The surface that this nanobody covered on SdhE, an FAD assembly factor from Rhodobacterales, was formed by neighbouring helices and an adjoining loop. It offered a hydrophobic patch bordered by polar and charged side chains.

Target sequence: MSEPLDVMRKRLHMRSIRRGIKEMDLILMGFSKAHLAGLDATQLAVYDRLLNENDHDLYQWVSGQSDGPTEYDTLMAIIREGAVGVTRPTA

Starting nanobody: EVQLVESGGGLVQPGGSLTLSCAASGFTFSSYSMAWYRQAPGKKRELVAGINNNGMALYMDSVKGRFTISRDNAKNSVYLQMNSLRAEDTAVYYCATLRYRPPGSSGGRKNLWGQGTLVTVSS

In silico complex, binder last:
Amino acid sequence: MSEPLDVMRKRLHMRSIRRGIKEMDLILMGFSKAHLAGLDATQLAVYDRLLNENDHDLYQWVSGQSDGPTEYDTLMAIIREGAVGVTRPTA
Amino acid sequence: EVQLVESGGGLVQPGGSLTLSCAASGFTFSSYSMAWYRQAPGKKRELVAGINNNGMALYMDSVKGRFTISRDNAKNSVYLQMNSLRAEDTAVYYCATLRYRPPGSSGGRKNLWGQGTLVTVSS
Repeated sequence: MSEPLDVMRKRLHMRSIRRGIKEMDLILMGFSKAHLAGLDATQLAVYDRLLNENDHDLYQWVSGQSDGPTEYDTLMAIIREGAVGVTRPTA
Repeated sequence: EVQLVESGGGLVQPGGSLTLSCAASGFTFSSYSMAWYRQAPGKKRELVAGINNNGMALYMDSVKGRFTISRDNAKNSVYLQMNSLRAEDTAVYYCATLRYRPPGSSGGRKNLWGQGTLVTVSS
């Protein structure tokens, strides 16, 4: 538990910014920069599972096109709160 | 009838503490993730904290370490313990469901909202 958190945060940050879908990369980069340092071990484990989901499903959830599993509800609410500023600059 | 009713708001001095309660009725409370939002004068409503149906909580950075969200499924209630209150915490606080979707609805995600309870932090 204690040893992996900093390593886990770095690994999860890298996975957040290298999804290959521009909008999702920007949204998850914003979330990871603002919030990963503040997540405890349980919350990091939930985020780790979220990042293992199918990328098309994850994109639909993060962009608000569909709902995901309920275990991600609060994490998704935070991710989407940060997405408003990211999605508006796209032109 | 589906309802969320907040209580516990009031006037408190900076550095003080306050506990908000939200009583739910008319739906299967234990199946829904819940959240507290707040709206300060002239600002948009913003997320404060959420708690999944399994009890896992998340907090926005502005309240992390000061606020604690909890739920009691037996009482159909969700709570927000607010400590170390500051003037910027002054707002109407709303209890909400995450992803409430009535049968037959075709829309995206919709929250069920309470009417709100006012918290004023003033010296």

None of these binders was made or assayed, so all structures and binding effects are computed predictions. Residues are numbered sequentially along each chain, without an antibody numbering scheme.

In the starting model, the binder's CDR2 and nearby framework lay against the target's helices around Gln43, Thr74 and Ile78, while arginines in CDR3 paired with the target's Asp67 and Asp73. Each new design changed the binder, beginning from the best design so far.

The first design combined Ser33→Ala in CDR1 with Gly50→Ser in CDR2, and the modelled interaction got weaker. Alanine lacked the hydroxyl through which Ser33 had hydrogen-bonded to the target's Asp73, while serine added bulk where Gly50 had just grazed the target's Thr74. Either could have been costly, but no reliable pose emerged to distinguish them.

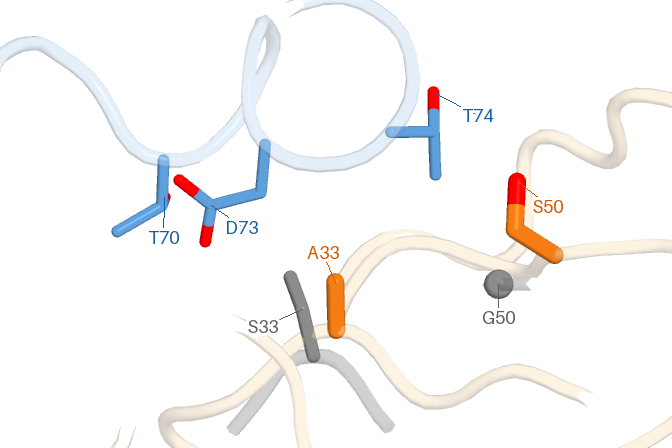
Ser33→Ala and Gly50→Ser, with old side chains in gray, new ones in orange, and the target's Thr70, Asp73 and Thr74 in blue. Throughout, dashed lines are the polar contacts of just the one model drawn; the description keeps to bonds found in a majority of the models.

Leu58→Val in CDR2 with Arg99→Met in CDR3 also weakened the modelled interaction. Leu58 had nestled among the target's Gln43, Thr74, Leu75 and Ile78, and Arg99 had formed a salt bridge with its Asp73. The variant's placement was uncertain, though valine's shorter reach and methionine's lack of charge were both plausible causes.

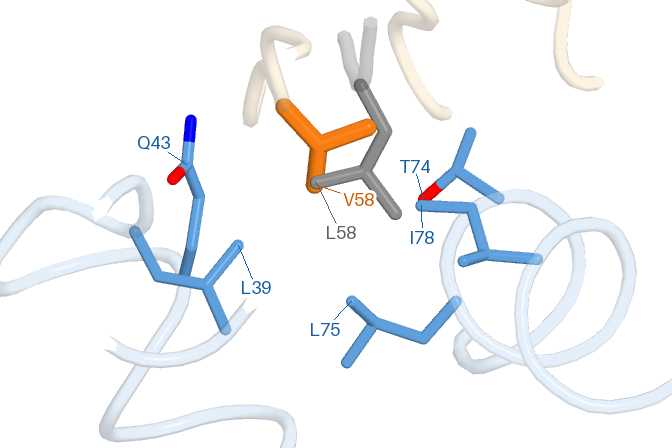
Leu58→Val beside the target's Leu39, Gln43, Thr74, Leu75 and Ile78.

With Gly50→Arg and Arg99→Phe, the predicted interaction became much weaker. Phenylalanine could reproduce neither Arg99's salt bridge nor its hydrogen bond to the backbone of the target's Gly68. A long, charged side chain in place of glycine may also have crowded the interface, although the model settled on no dependable arrangement.

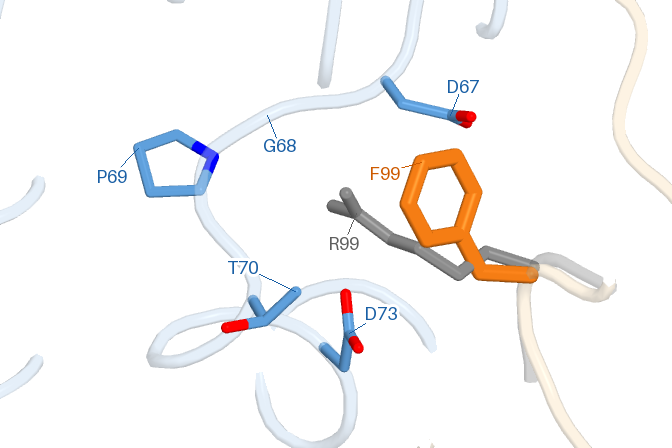
Arg99→Phe laid onto the earlier design's pose, near the target's Asp67, Gly68, Thr70 and Asp73.

Ile51→Leu in CDR2 left the modelled interaction about the same. Both isomers only brushed the target's Thr74, so moving the side chain's branch point had little contact to alter. The starting nanobody remained the best design so far.

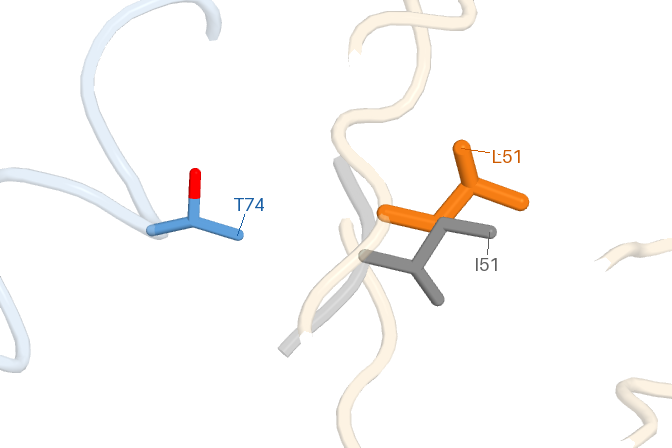
Ile51→Leu with the target's Thr74.

Leu98→Asn in CDR3 made the computed interaction weaker. The leucine had rested against the target's Asp73 and Thr74, and the variant could not be placed with confidence. Since this change came alone, it suggested a preference for a nonpolar side chain here: even polar residues such as threonine present carbon surfaces that leucine can cover.

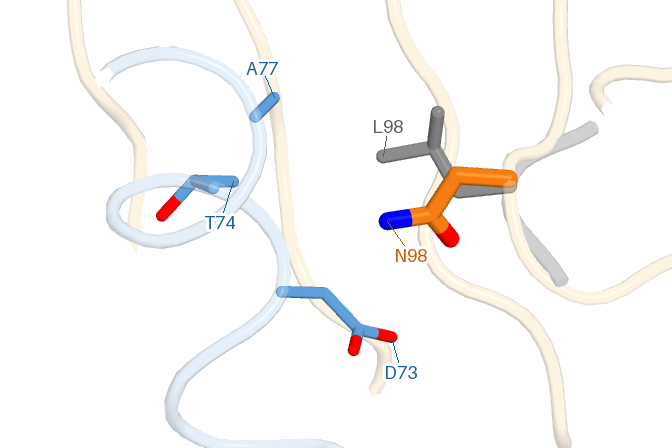
Leu98→Asn beside the target's Asp73, Thr74 and Ala77.

Pairing Leu58→Arg with Arg101→Lys in CDR3 weakened the modelled interaction greatly. The first change brought a charge to the hydrophobic patch around the target's Leu75 and Ile78, where shedding its water would be expensive. The second kept a positive charge but shortened the partner of the target's Asp67. With no trustworthy pose, their shares in the loss remained unknown.

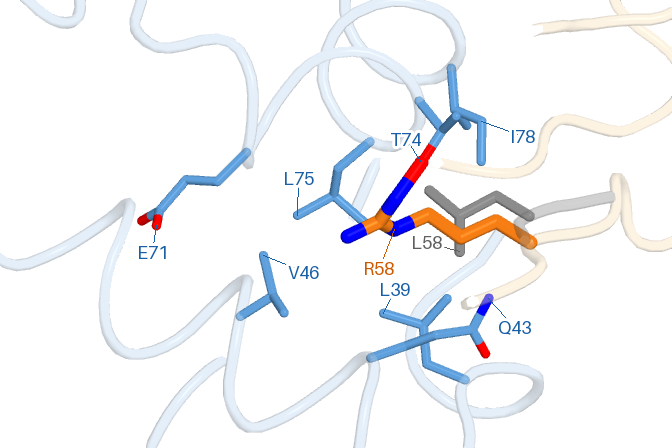
Leu58→Arg among the target's Leu39, Gln43, Val46, Thr74, Leu75 and Ile78.

The next design carried Leu58→Tyr and Arg99→Tyr, and the modelled interaction got stronger. Tyr58 kept the leucine's contacts and also reached the target's Leu39. Tyr99 gave up the salt bridge but lay against the target's Asp73, Ala77 and Arg80, hydrogen-bonding to that arginine. Elsewhere, the binder's Ser33 switched its hydrogen bond from the target's Asp73 to Thr74, and framework Leu47 gained contact with the target's Glu81.

Tyrosine's broad ring and polar tip plausibly suited this mixed surface, though neither change could be credited alone. Both were carried forward in the new best design so far.

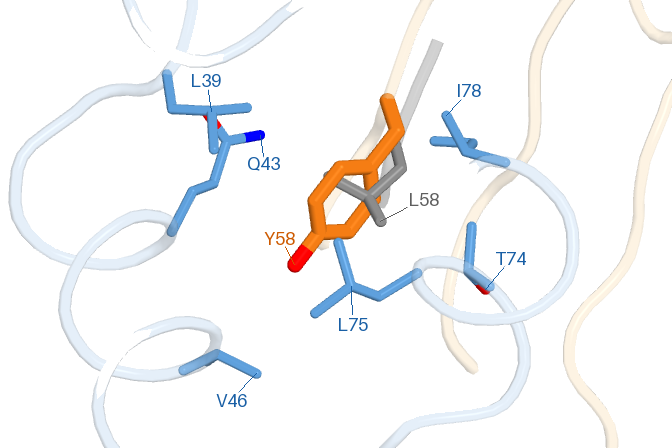
Leu58→Tyr among the target's Leu39, Gln43, Val46, Thr74, Leu75 and Ile78.

Gly50→Asp with Arg109→Gln in CDR3 gave a much weaker predicted interaction. Arg109 had by then formed salt bridges with the target's Asp67 and Asp73 and a hydrogen bond to its Gly68 backbone. Removing a positive charge and adding a negative one probably suited this acidic region poorly, but the variant's pose was too uncertain to confirm that.

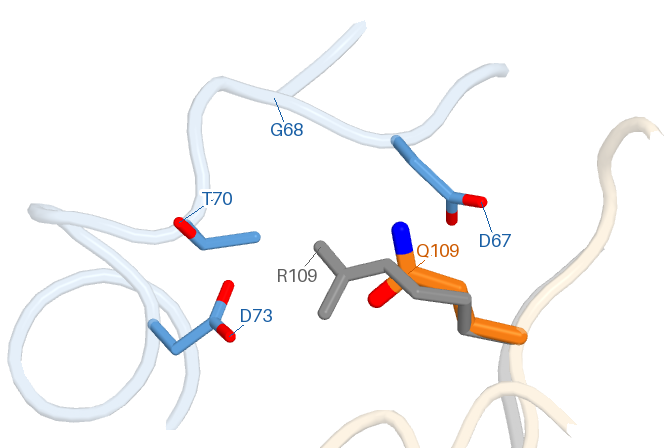
Arg109→Gln laid onto the earlier design's pose, with the target's Asp67, Gly68, Thr70 and Asp73.

After Asn52→Gln and Asn54→Asp, both in CDR2, the modelled interaction grew stronger. Asn52 had only skimmed the target's Thr74, and the longer glutamine skimmed its Glu71 as well. Binder position 54 had no lasting contact before or after. The contacts did not explain the gain, but both changes entered the best design so far.

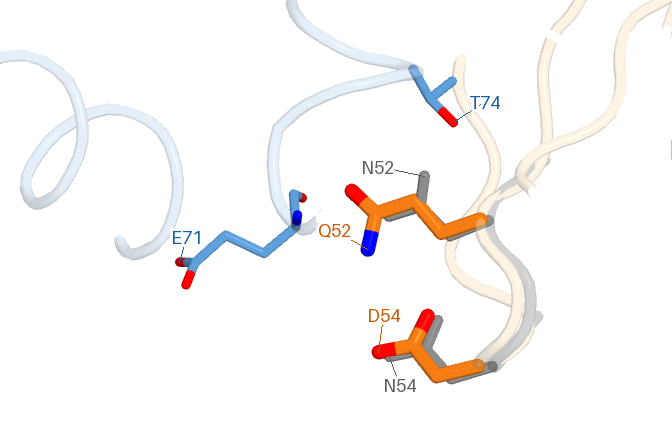
Asn52→Gln and Asn54→Asp with the target's Glu71 and Thr74.

Gly108→Leu in CDR3 made the modelled interaction much stronger. Glycine had scarcely reached the target's Asp67, whereas leucine settled against Gln65 and Ser66 in the same target loop. The binder's Gln52 also closed onto the target's Thr74, while Tyr99 lost contact with the target's Ala77. This single change probably helped by covering more of the loop, and perhaps by making CDR3 less flexible. It was carried forward.

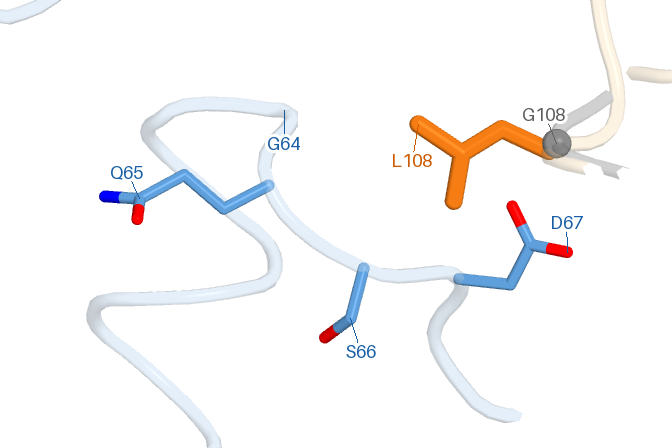
Gly108→Leu beside the target's Gly64, Gln65, Ser66 and Asp67.

Tyr58→Leu and Tyr99→Arg restored the original residues at those positions, and the computed interaction became much weaker. Leucine no longer reached the target's Leu39. Arginine did not recover its former salt bridge, and instead placed a positive charge near the target's Arg80, to which tyrosine had hydrogen-bonded. A restored residue thus need not regain its old contacts once its neighbours have changed.

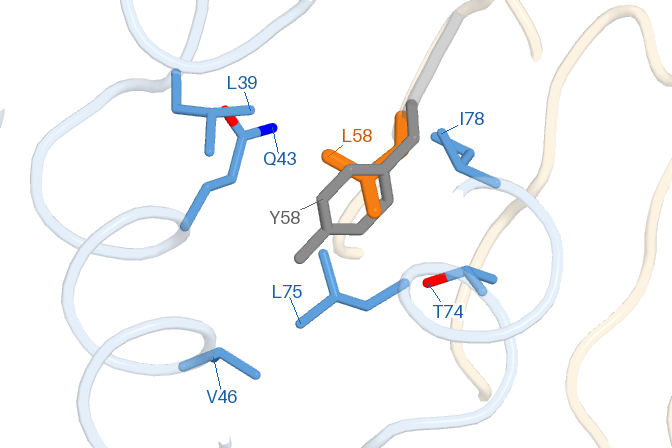
Tyr58→Leu among the target's Leu39, Gln43, Val46, Thr74, Leu75 and Ile78.

Ser33→Leu together with Leu108→Ile sharply weakened the modelled interaction. Leu33 lay against the target's Asp73 and Thr74 but lost serine's hydrogen bond, while Ile108 touched the same loop residues as leucine had. The binder's Leu47, Gln52 and Met56 each lost some packing, although contacts appeared elsewhere. Bulk at position 33 may have shifted the fit, but isoleucine's different branching could also have mattered.

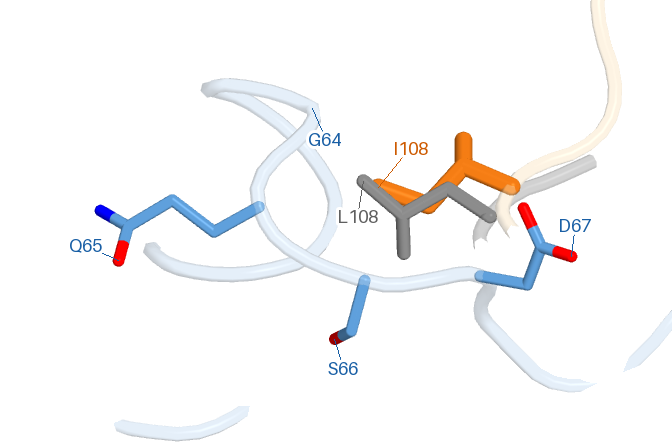
Leu108→Ile beside the target's Gly64, Gln65, Ser66 and Asp67.

With Ser33→Asp and Tyr99→Trp, the predicted interaction got weaker. Asp33 still hydrogen-bonded to the target's Thr74 but brought a negative charge close to its Asp73. Tryptophan spread across the target's Asp73, Met76, Ala77 and Arg80, yet lost the hydrogen bond to Arg80. The wider contact apparently did not make up for the repulsion, the missing bond, or both.

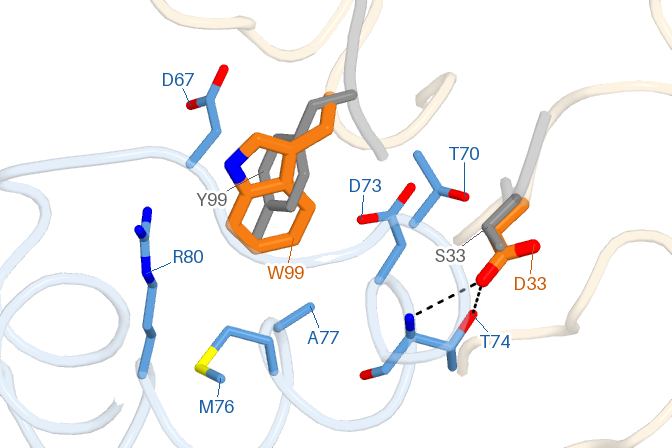
Tyr99→Trp and Ser33→Asp with the target's Asp73, Thr74, Met76, Ala77 and Arg80.

A design with Tyr58→Thr and Leu98→Asp had a much weaker modelled interaction. Threonine was probably too short to span the patch that tyrosine had covered. Aspartate introduced a charge where leucine had lain on the target's Thr74 and Ala77, consistent with the earlier loss from asparagine. No convincing pose was available to check either explanation.

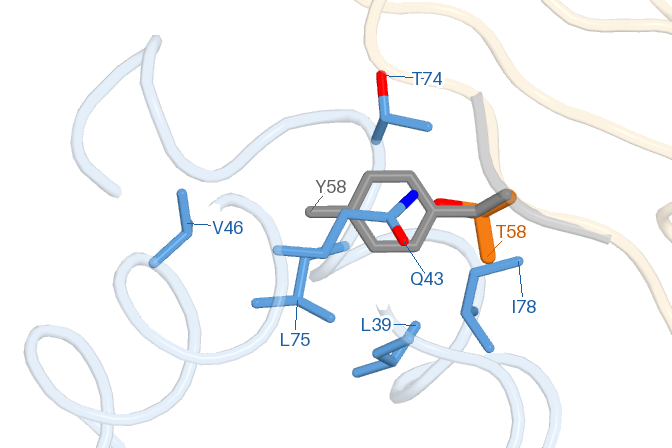
Tyr58→Thr laid onto the earlier design's pose, near the target's Leu39, Gln43, Thr74, Leu75 and Ile78.

Tyr59→Lys in CDR2 left the computed interaction essentially unchanged. Either side chain made only glancing contact with the target's His35. The binder's Ser33 lost its hydrogen bond to the target's Thr74, suggesting that this bond alone was not decisive. The change was not kept.

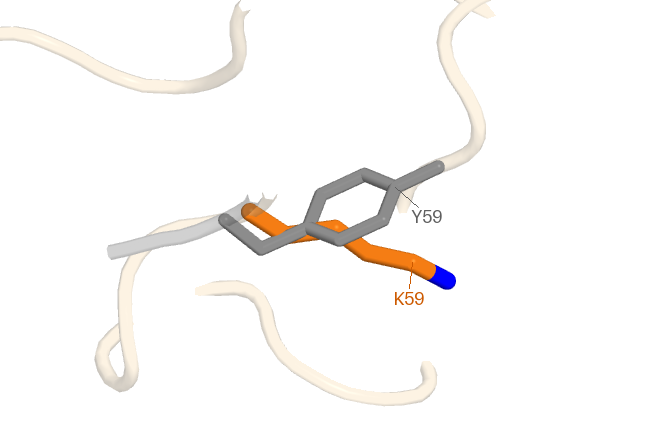
Tyr59→Lys, with no target residue close enough to be drawn.

Leu108→Arg and Arg109→Lys made the modelled interaction far weaker. Arg108 stayed against the target's Gln65 and Ser66 and added a hydrogen bond to the Gln65 backbone. Lys109 kept the salt bridge to the target's Asp73 but lost the one to Asp67, along with the bond to Gly68. The binder's Tyr99 also lost its bond to the target's Arg80. Lysine's single amino group seemed unable to replace arginine's broad guanidinium, although the neighbouring change may have contributed.

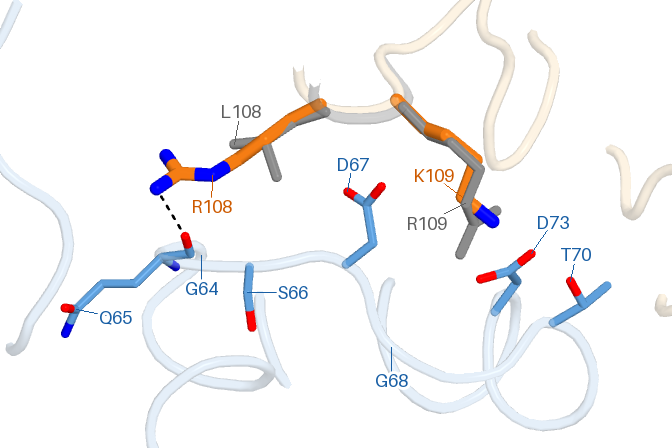
Arg109→Lys and Leu108→Arg with the target's Gln65, Ser66, Asp67, Gly68 and Asp73.

Gly50→Lys with Arg109→Ser likewise weakened the predicted interaction greatly. Short, neutral serine could not bridge the target's Asp67 and Asp73, and lysine demanded room near its Thr74 that glycine had not needed. Both explanations were inferences, since the variant's position on the target remained unresolved.

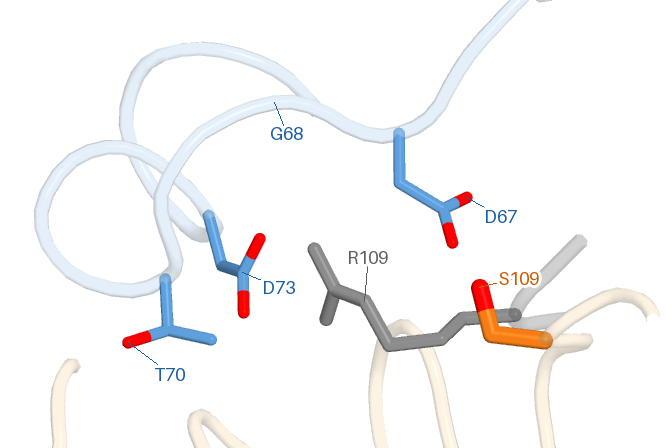
Arg109→Ser laid onto the earlier design's pose, with the target's Asp67, Gly68, Thr70 and Asp73.

The best design overall carried Asn52→Gln, Asn54→Asp, Leu58→Tyr, Arg99→Tyr and Gly108→Leu. Its interface was predicted with confidence, and its modelled interaction was much stronger than that of the starting nanobody.

Final sequence: EVQLVESGGGLVQPGGSLTLSCAASGFTFSSYSMAWYRQAPGKKRELVAGIQNDGMAYYMDSVKGRFTISRDNAKNSVYLQMNSLRAEDTAVYYCATLYYRPPGSSGLRKNLWGQGTLVTVSS

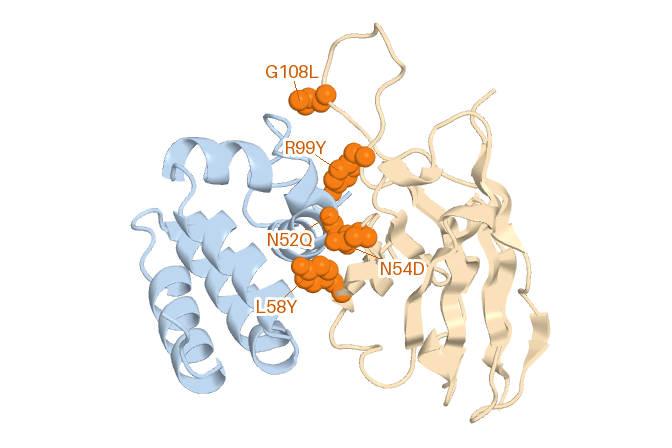
The whole final complex, with the target in pale blue, the binder in pale orange, and side chains that differ from the start as orange spheres.

On the target's helices, the predictions favored broad packing with a few polar contacts. The binder's Tyr58 covered the patch around the target's Leu39, Leu75 and Ile78, and Tyr99 hydrogen-bonded to the target's Arg80, though the tyrosines showed their benefit only as a pair. Nonpolar Leu98 suited the target's Thr74 and Ala77. The binder's Leu47, Met56 and Met60 extended this packing but were never varied, and its Gln52 and Asp54 helped together for unclear reasons.

Along the target's loop, the predictions favored leucine at binder position 108, the clearest gain from a single change. They also favored keeping arginine at 109 to span the target's Asp67 and Asp73, with the binder's Arg101 sharing Asp67.

The models argued against polar replacements at binder position 98, short or charged residues at 58, bulk or negative charge at 33, any replacement tried for Gly50, and even lysine for Arg109. Most of those warnings came from paired changes, so they were less certain than the predicted preferences for leucine at 98 and 108.